User: Here is the target, an XRE family transcriptional regulator from Alphaproteobacteria: MILRERIAKNLRRLRHATGLSQEELADRADVNRNYVGMLEREEHAATIDMLEKLAAVLEVDPIEFFRKDD

And the starting design, a 76-residue minibinder: QPGVSDEEMRRNREELEEITREEYERLRARGDEAAMSPAERAFLELYEHPEEPPDEETARAAFEFLRALERRRAAR

Backbone model:
Amino acid sequence: MILRERIAKNLRRLRHATGLSQEELADRADVNRNYVGMLEREEHAATIDMLEKLAAVLEVDPIEFFRKDD
Amino acid sequence: QPGVSDEEMRRNREELEEITREEYERLRARGDEAAMSPAERAFLELYEHPEEPPDEETARAAFEFLRALERRRAAR
Repeated sequence: MILRERIAKNLRRLRHATGLSQEELADRADVNRNYVGMLEREEHAATIDMLEKLAAVLEVDPIEFFRKDD
Repeated sequence: QPGVSDEEMRRNREELEEITREEYERLRARGDEAAMSPAERAFLELYEHPEEPPDEETARAAFEFLRALERRRAAR
């Protein structure tokens, strides 16, 4: 819950760096196509399993979702 | 694939929030801070101080704690 804003900001930043749309990222990560958008809008809590799937596609360490660094 | 219903998504959200709240209350009811592992401390820090960004070591420890918590819940 509390991490929603931080996860949303980091997800948006990391996704932008790859050039993928929200739906493209979700498709490649094999998650619900609305899930990435819901996370970026802070409308859903992330699970660790989902963060690992997203991080694999984005080619980053999953802890990047928790960090502050821009 | 729209696959996941609104009800299923809502139910999944409630379970995750319950699991983390239950674990937080369990750790605090234990009352033995000296016995807490680094992972437990990192989880409590993120839970209690949501506006402070963790350093890398704390972020990793908290991530590992949450992963283990989810696996226990999923492994029934």

How does it sit on the target?

Model: All structures and binding effects here are computed estimates that experiments would have to confirm. Binder helix 3 lays F63 and L66 on a hydrophobic patch around target I48 and F66. Beside them, binder R60 and R67 form salt bridges with target D61 and E52, and binder E70 hydrogen-bonds to the backbone of target I48 and D49. The preceding loop runs past target R6, helix 2 meets target L3, and helix 1 contacts target R4, M38 and T47.

User: Compare each trial with the parent, the best design so far. With the binder mutations M9N/P50V/R60T, would it hold the target more firmly?

Model: No, less firmly, by prediction. In the parent, M9 rests on target M38, P50 on target I2, and R60 pairs with target D61. The variant has no reliable pose, though threonine could not keep that salt bridge.

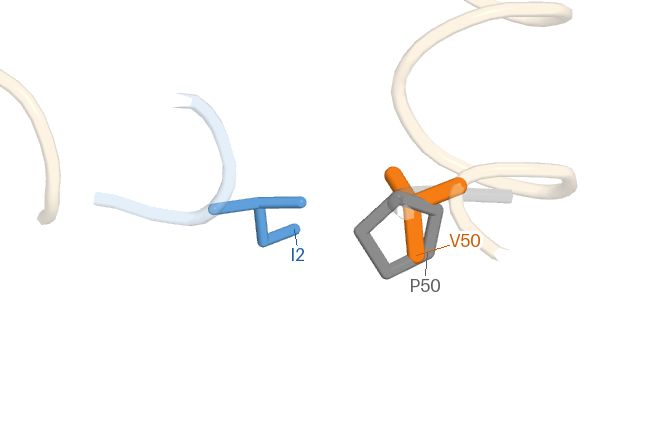
P50V overlaid on the parent's pose near target I2, with the old side chain gray, the new one orange and target residues blue. These views use one predicted model apiece and draw its polar contacts as dashes; the discussion ignores those that don't recur across predictions.

User: Tell me what E22R/P53D/E70L does to affinity.

Model: It lowers predicted affinity, and the placement becomes uncertain. Binder E22 has no steady contact to lose, and P53 leans on target K68. A plausible cost is E70L, since leucine's side chain cannot hydrogen-bond to the target backbone.

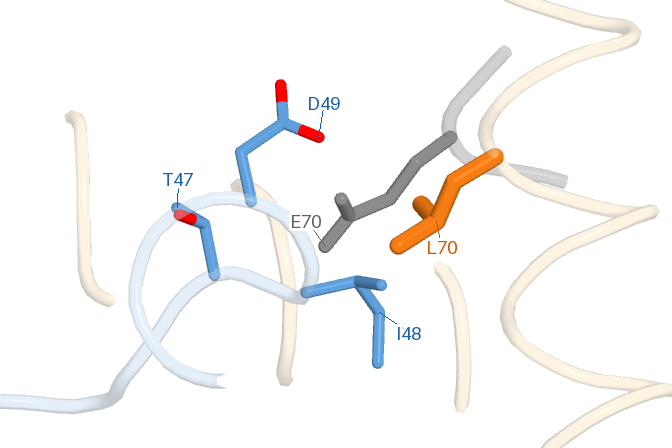
E70L with target T47, I48 and D49.

User: Would P50E/A59V/E70V be a gain or a loss?

Model: A predicted loss, with no dependable pose. Binder E70 again gives up its carboxylate, the proline against target I2 goes, and A59, which grazes target I63 and F66, grows bulkier. Their effects cannot be separated.

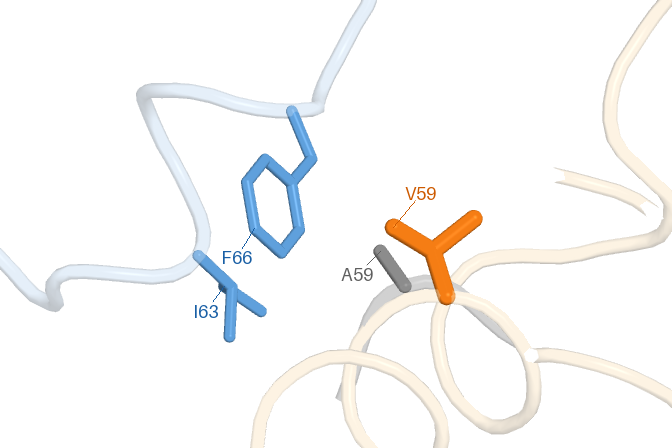
A59V overlaid on the parent's pose, with target I63 and F66.

User: I need a binder at least as good as the parent. Does R13Y/E52R/P53D clear that bar?

Model: Yes, it surpasses it in predicted binding and becomes the parent. Binder R13 sits near the equally positive target R4, whereas tyrosine hydrogen-bonds to that arginine and lies against target H44 and A45. In the loop, D53 adds a salt bridge to target R67 and a hydrogen bond to the backbone of target K68, while R52 keeps the backbone bond to target R6. Both relieved repulsion and new polar contacts may help.

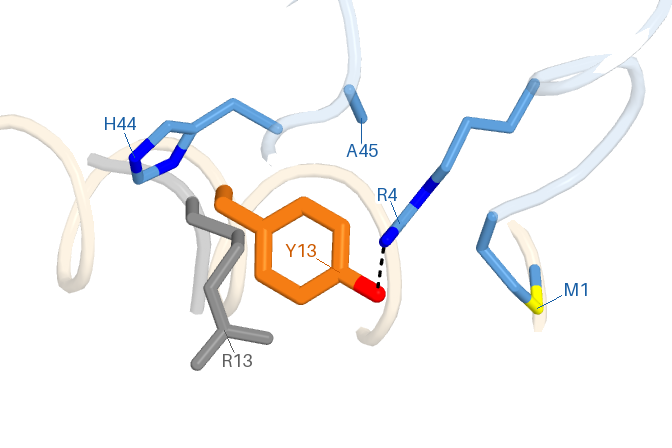
R13Y with target M1, R4, H44 and A45.

User: So if I introduce E17D/A59Q/F63L, does binding go down?

Model: Yes, predicted binding drops sharply, and no pose is trustworthy. Aspartate may be too short for binder E17's bridge to target R4. Leucine may underfill the patch that binder F63 covers, and glutamine may crowd target I63.

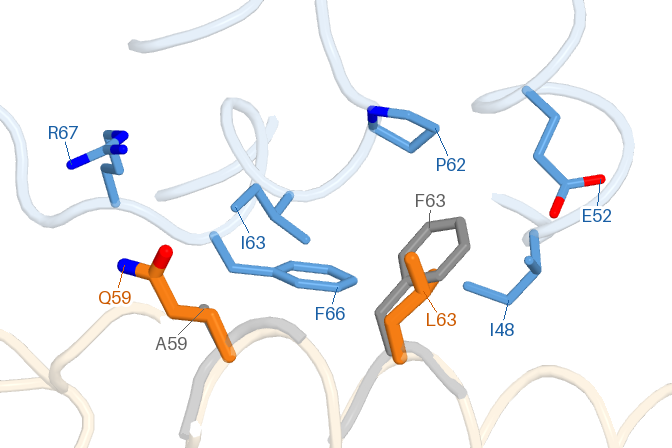
F63L and A59Q with target I48, E52, P62, I63 and F66.

User: Is V4P/D53P favourable or unfavourable for binding?

Model: Unfavourable, as modelled. Binder V4 loses its backbone hydrogen bond to target N32 on becoming proline, which has no amide hydrogen. Binder P53 still touches target K68 but lacks aspartate's salt bridge and hydrogen bond.

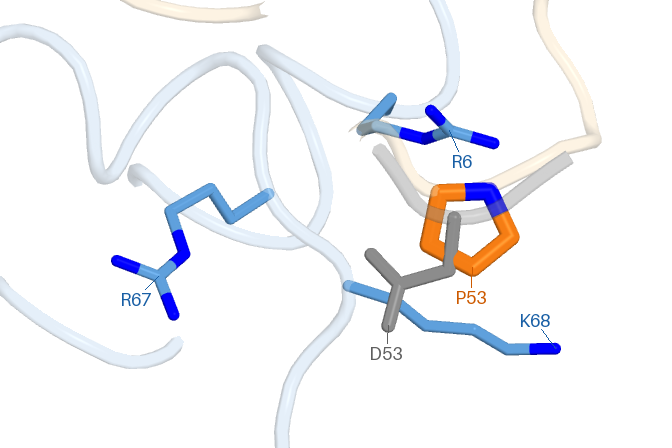
D53P with target R6, R67 and K68.

User: Would P50E/P54W/E70M give a firmer hold?

Model: No, the predicted hold is far weaker, with no clear placement. Replacing two prolines may loosen the binder loop beside target R6, and methionine cannot reproduce binder E70's bonds to the target backbone.

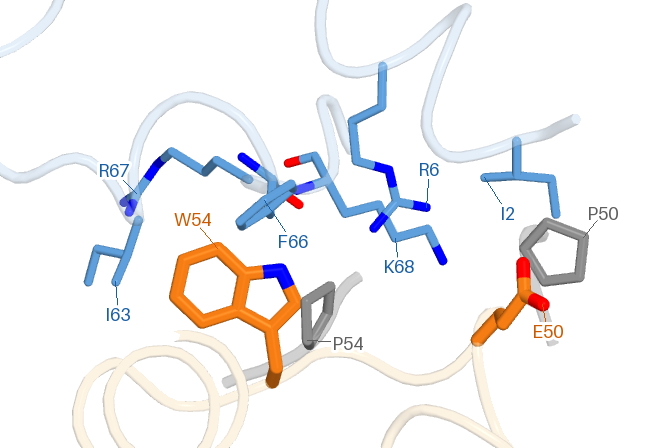
P50E and P54W with target I2, R6, F66, R67 and K68.

User: What does M9E/Y13G do to affinity?

Model: It raises computed affinity, making this the parent. On helix 1, E9 keeps the contact with target Y35 and trades target M38 for M50. G13 gives up tyrosine's interactions and only brushes target A45, A46 and T47. Elsewhere, binder D6 reaches target N32 and binder H49 gains a backbone bond to target R6. Removing bulk may let the helix settle differently, but the contacts do not fully explain the gain.

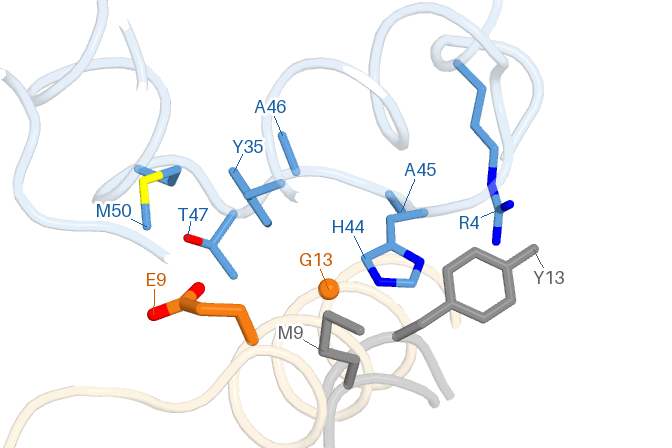
Y13G and M9E with target R4, Y35, H44, A45, T47 and M50.

User: Is G13M/H49D a gain or a loss?

Model: A loss in the predictions. Methionine adds packing against target Y35, H44 and T47, and binder D49 keeps the backbone bond to target R6, but binder D6 leaves target N32. The extra bulk may shift helix 1, though the aspartate could also be responsible.

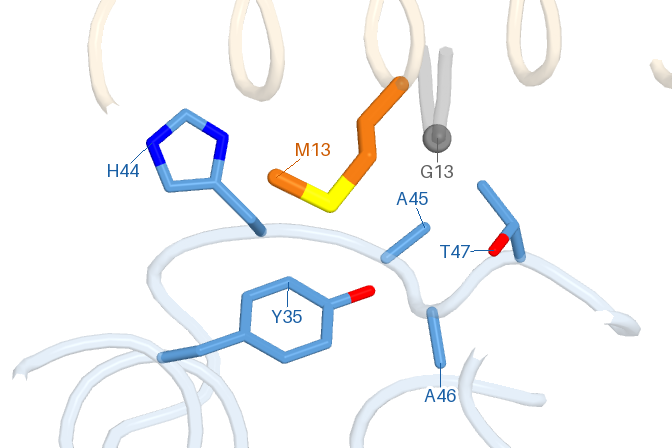
G13M with target Y35, H44 and T47.

User: Does G13R/E17Y/E70L at least match the parent?

Model: No, it is predicted to fall far short, and its position is unresolved. It removes binder E17's salt bridge to target R4, returns a positive charge to that neighbourhood, and removes binder E70's hydrogen-bonding group.

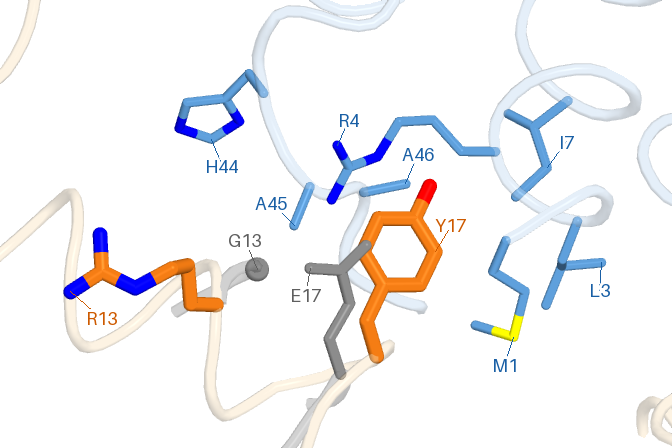
E17Y and G13R with target M1, R4, H44 and A45.

User: If I introduce Q1T/H49D/E70S, does binding go down?

Model: Yes, it is expected to drop. Binder T1 only skims the target, and the backbone bond from position 49 survives. Serine is polar but apparently too short, as binder S70 loses the bonds to target I48 and D49. Binder L46 also parts from target L3.

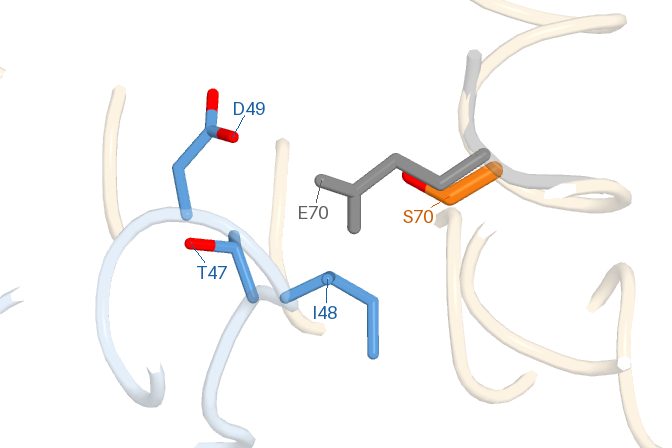
E70S with target T47, I48 and D49.

User: State whether P54V/R60K/E70V is favourable or unfavourable.

Model: Strongly unfavourable, by prediction. Binder position 54 stays in only light contact. Binder K60 still lies on target I63 but, despite its charge, loses the bridge to target D61. Binder V70 makes no hydrogen bonds to the target, so helix 3 loses polar anchors on both sides of its hydrophobic centre.

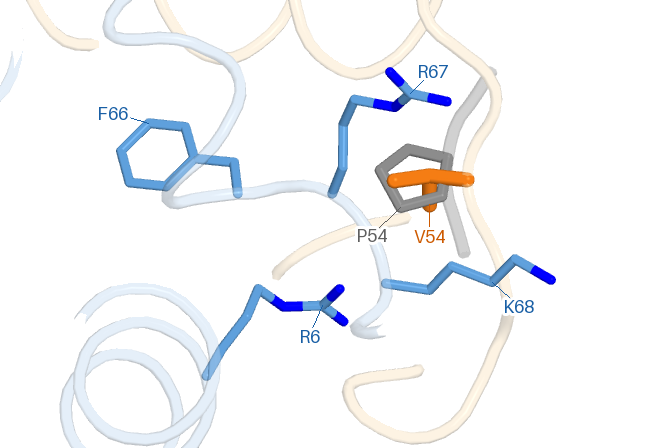
P54V with target R6, F66, R67 and K68.

User: Would the binder hold on more firmly with N12T/E70Q?

Model: No, less firmly, as computed. Binder T12 gains packing on target T47, while Q70 loses it and bonds to the backbone of target I48 but no longer D49. This suggests that a carboxylate, accepting hydrogen bonds on both oxygens, suits the start of this target helix better than an amide.

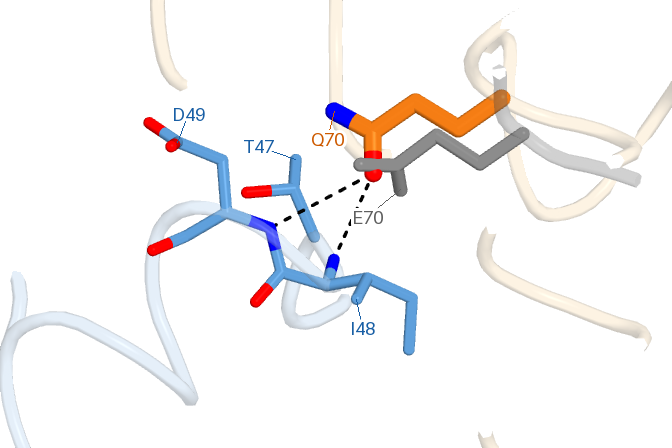
E70Q with target T47, I48 and D49.

User: Tell me what D55S/E56R/F63W does to affinity.

Model: It raises predicted affinity, and the variant becomes the parent. Binder W63 keeps phenylalanine's contacts, and its larger ring also reaches target L51. Where E56 only grazes target I63, R56 packs against it and forms salt bridges with target E64 and D70. Binder S55 makes little contact. Fuller packing and better charge pairing plausibly outweigh the lost bridge from binder D53 to target R67.

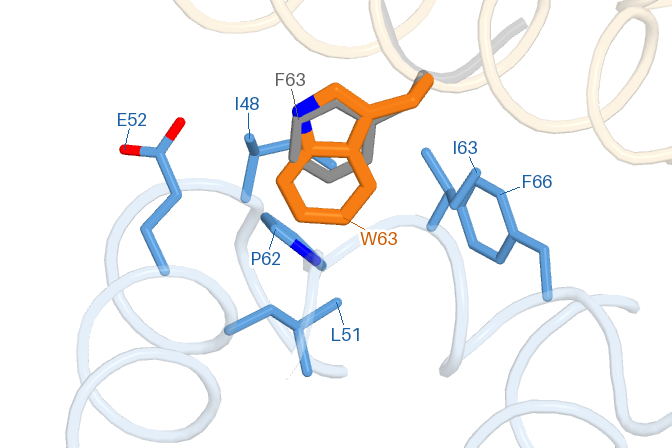
F63W with target I48, L51, E52, P62, I63 and F66.

User: Would E9F/R52E/E70L be a gain or a loss?

Model: A large predicted loss. Binder F9 exchanges target M50 for Y35, M38 and H44, and position 52 keeps its backbone bond. Binder L70 still touches target I48 but forfeits the hydrogen bonds, and binder L46 comes off target L3 and R6. The added aromatic packing apparently cannot compensate.

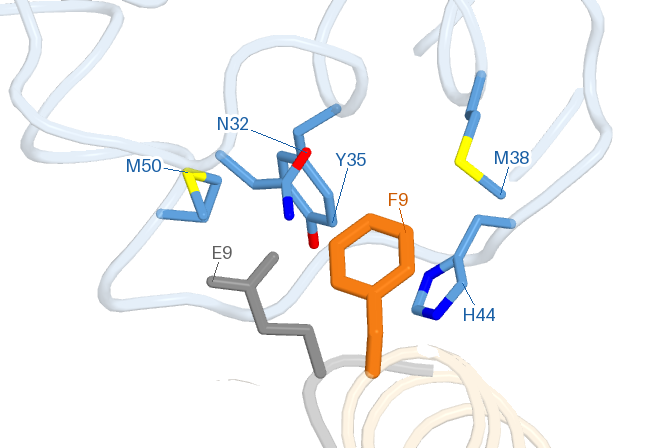
E9F with target Y35, M38, H44 and M50.

User: I need to keep the parent's binding at least. Does L16R/R52Q manage that?

Model: No, predicted binding falls far short, with no credible pose. Binder position 52 bonds to target R6 through its backbone, which glutamine could also do. The likelier cost is L16R, which puts a long charged side chain where leucine rests on target T47.

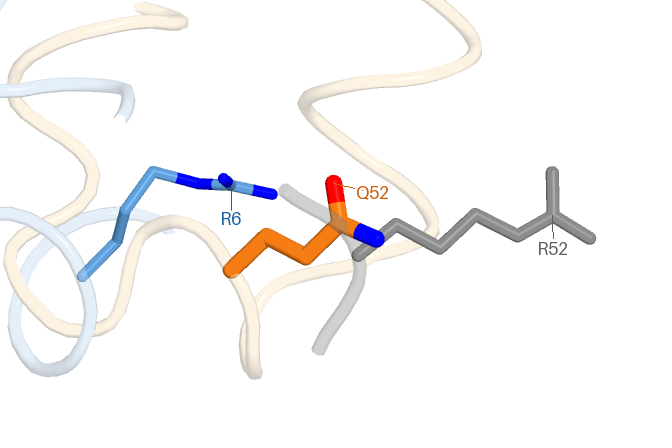
R52Q overlaid on the parent's pose, with target R6.

User: Does binding go down with R10N/R52Y/P54M?

Model: Yes, modelled binding drops steeply. In the parent, R10 lies against target H44, R52 bonds to target R6, and P54 nestles against target F66 and R67. Losing proline's rigidity may unsettle the loop, but without a reliable pose the cause stays open.

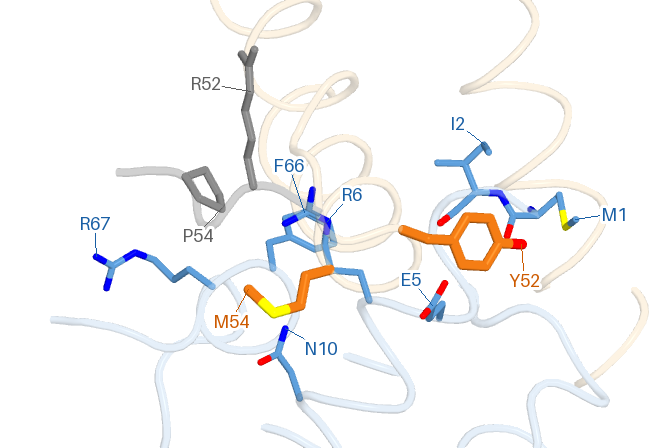
R52Y and P54M overlaid on the parent's pose, with target I2, R6, F66 and R67.

User: Is D6N/L46D/W63R favourable or unfavourable?

Model: Very unfavourable in the predictions, with no settled placement. D6N is a mild change beside target N32. The others put charges where binder L46 covers target L3 and F66 and binder W63 fills the main hydrophobic patch, and burying charge is usually costly.

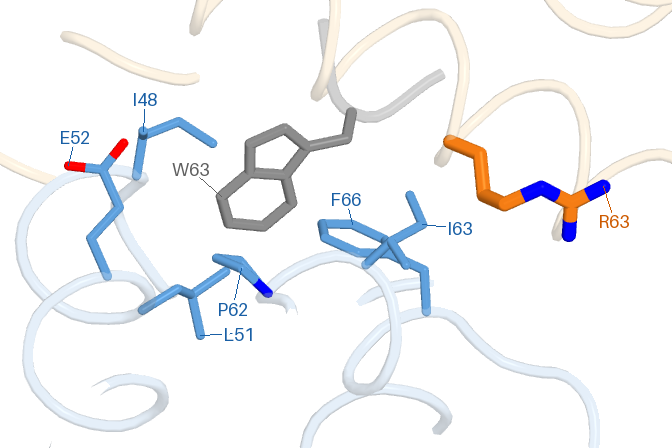
W63R with target I48, L51, E52, P62, I63 and F66.

User: Would E9F/R56E/W63F hold the target more firmly?

Model: No, less firmly, by prediction. Binder F9 finds target Y35 and H44, but binder F63 no longer reaches target L51, and E56 loses the bridges to target E64 and D70. This supports the value of R56 and W63 together, without isolating either.

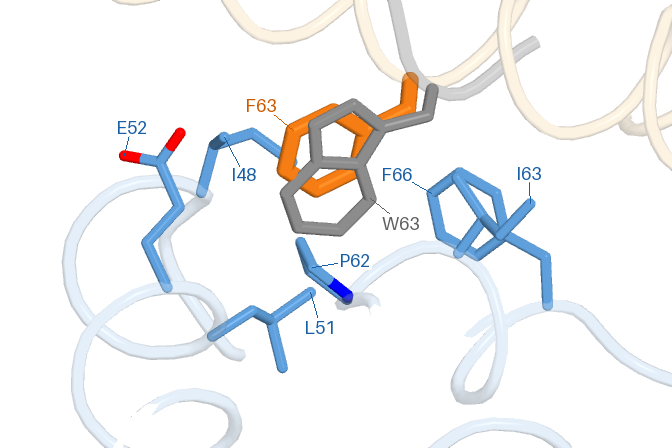
W63F with target I48, L51, E52, P62, I63 and F66.

User: Which design comes out best overall?

Model: The current parent, made by R13Y/E52R/P53D, then M9E/Y13G, then D55S/E56R/F63W: QPGVSDEEERRNGEELEEITREEYERLRARGDEAAMSPAERAFLELYEHPERDPSRETARAAWEFLRALERRRAAR

Its modelled interface is confident, and it is predicted to bind far better than the start.

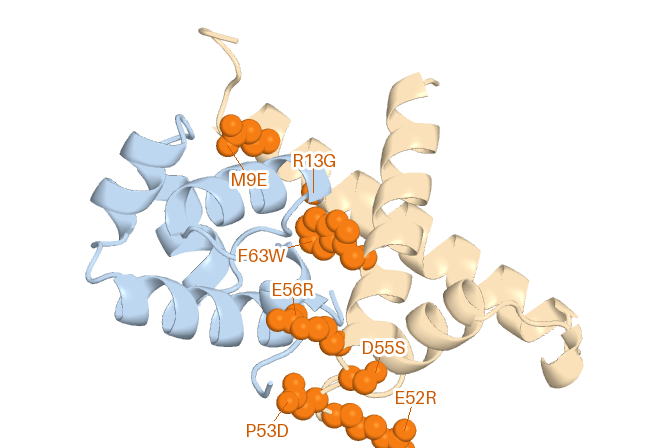
The final complex, with the target pale blue, the binder pale orange and side chains that differ from the start as orange spheres.

User: What does this target want from a binder?

Model: The predictions favour a large aromatic at binder position 63, over target I48, L51, P62, I63 and F66, with further hydrophobic packing from binder L16, L46 and L66. Around these they favour complementary charges: binder E17 for target R4, R56 for target E64 and D70, R60 for target D61, and R67 for target E52.

They also favour glutamate at binder position 70, bonded to the backbone of target I48 and D49. Every trial replacing it fares worse, although mutations always come in groups, so each single-residue lesson is an inference. The favoured binder loop keeps P50 and P54, offers its backbone to target R6, and uses D53 to hydrogen-bond to the target's tail. On helix 1, E9 with G13 does best among the pairings tried.

The changes to avoid are charges in place of the hydrophobic anchors, positive charge beside target R4, shortened salt-bridging side chains, and extra packing bought at the cost of hydrogen bonds to the target backbone.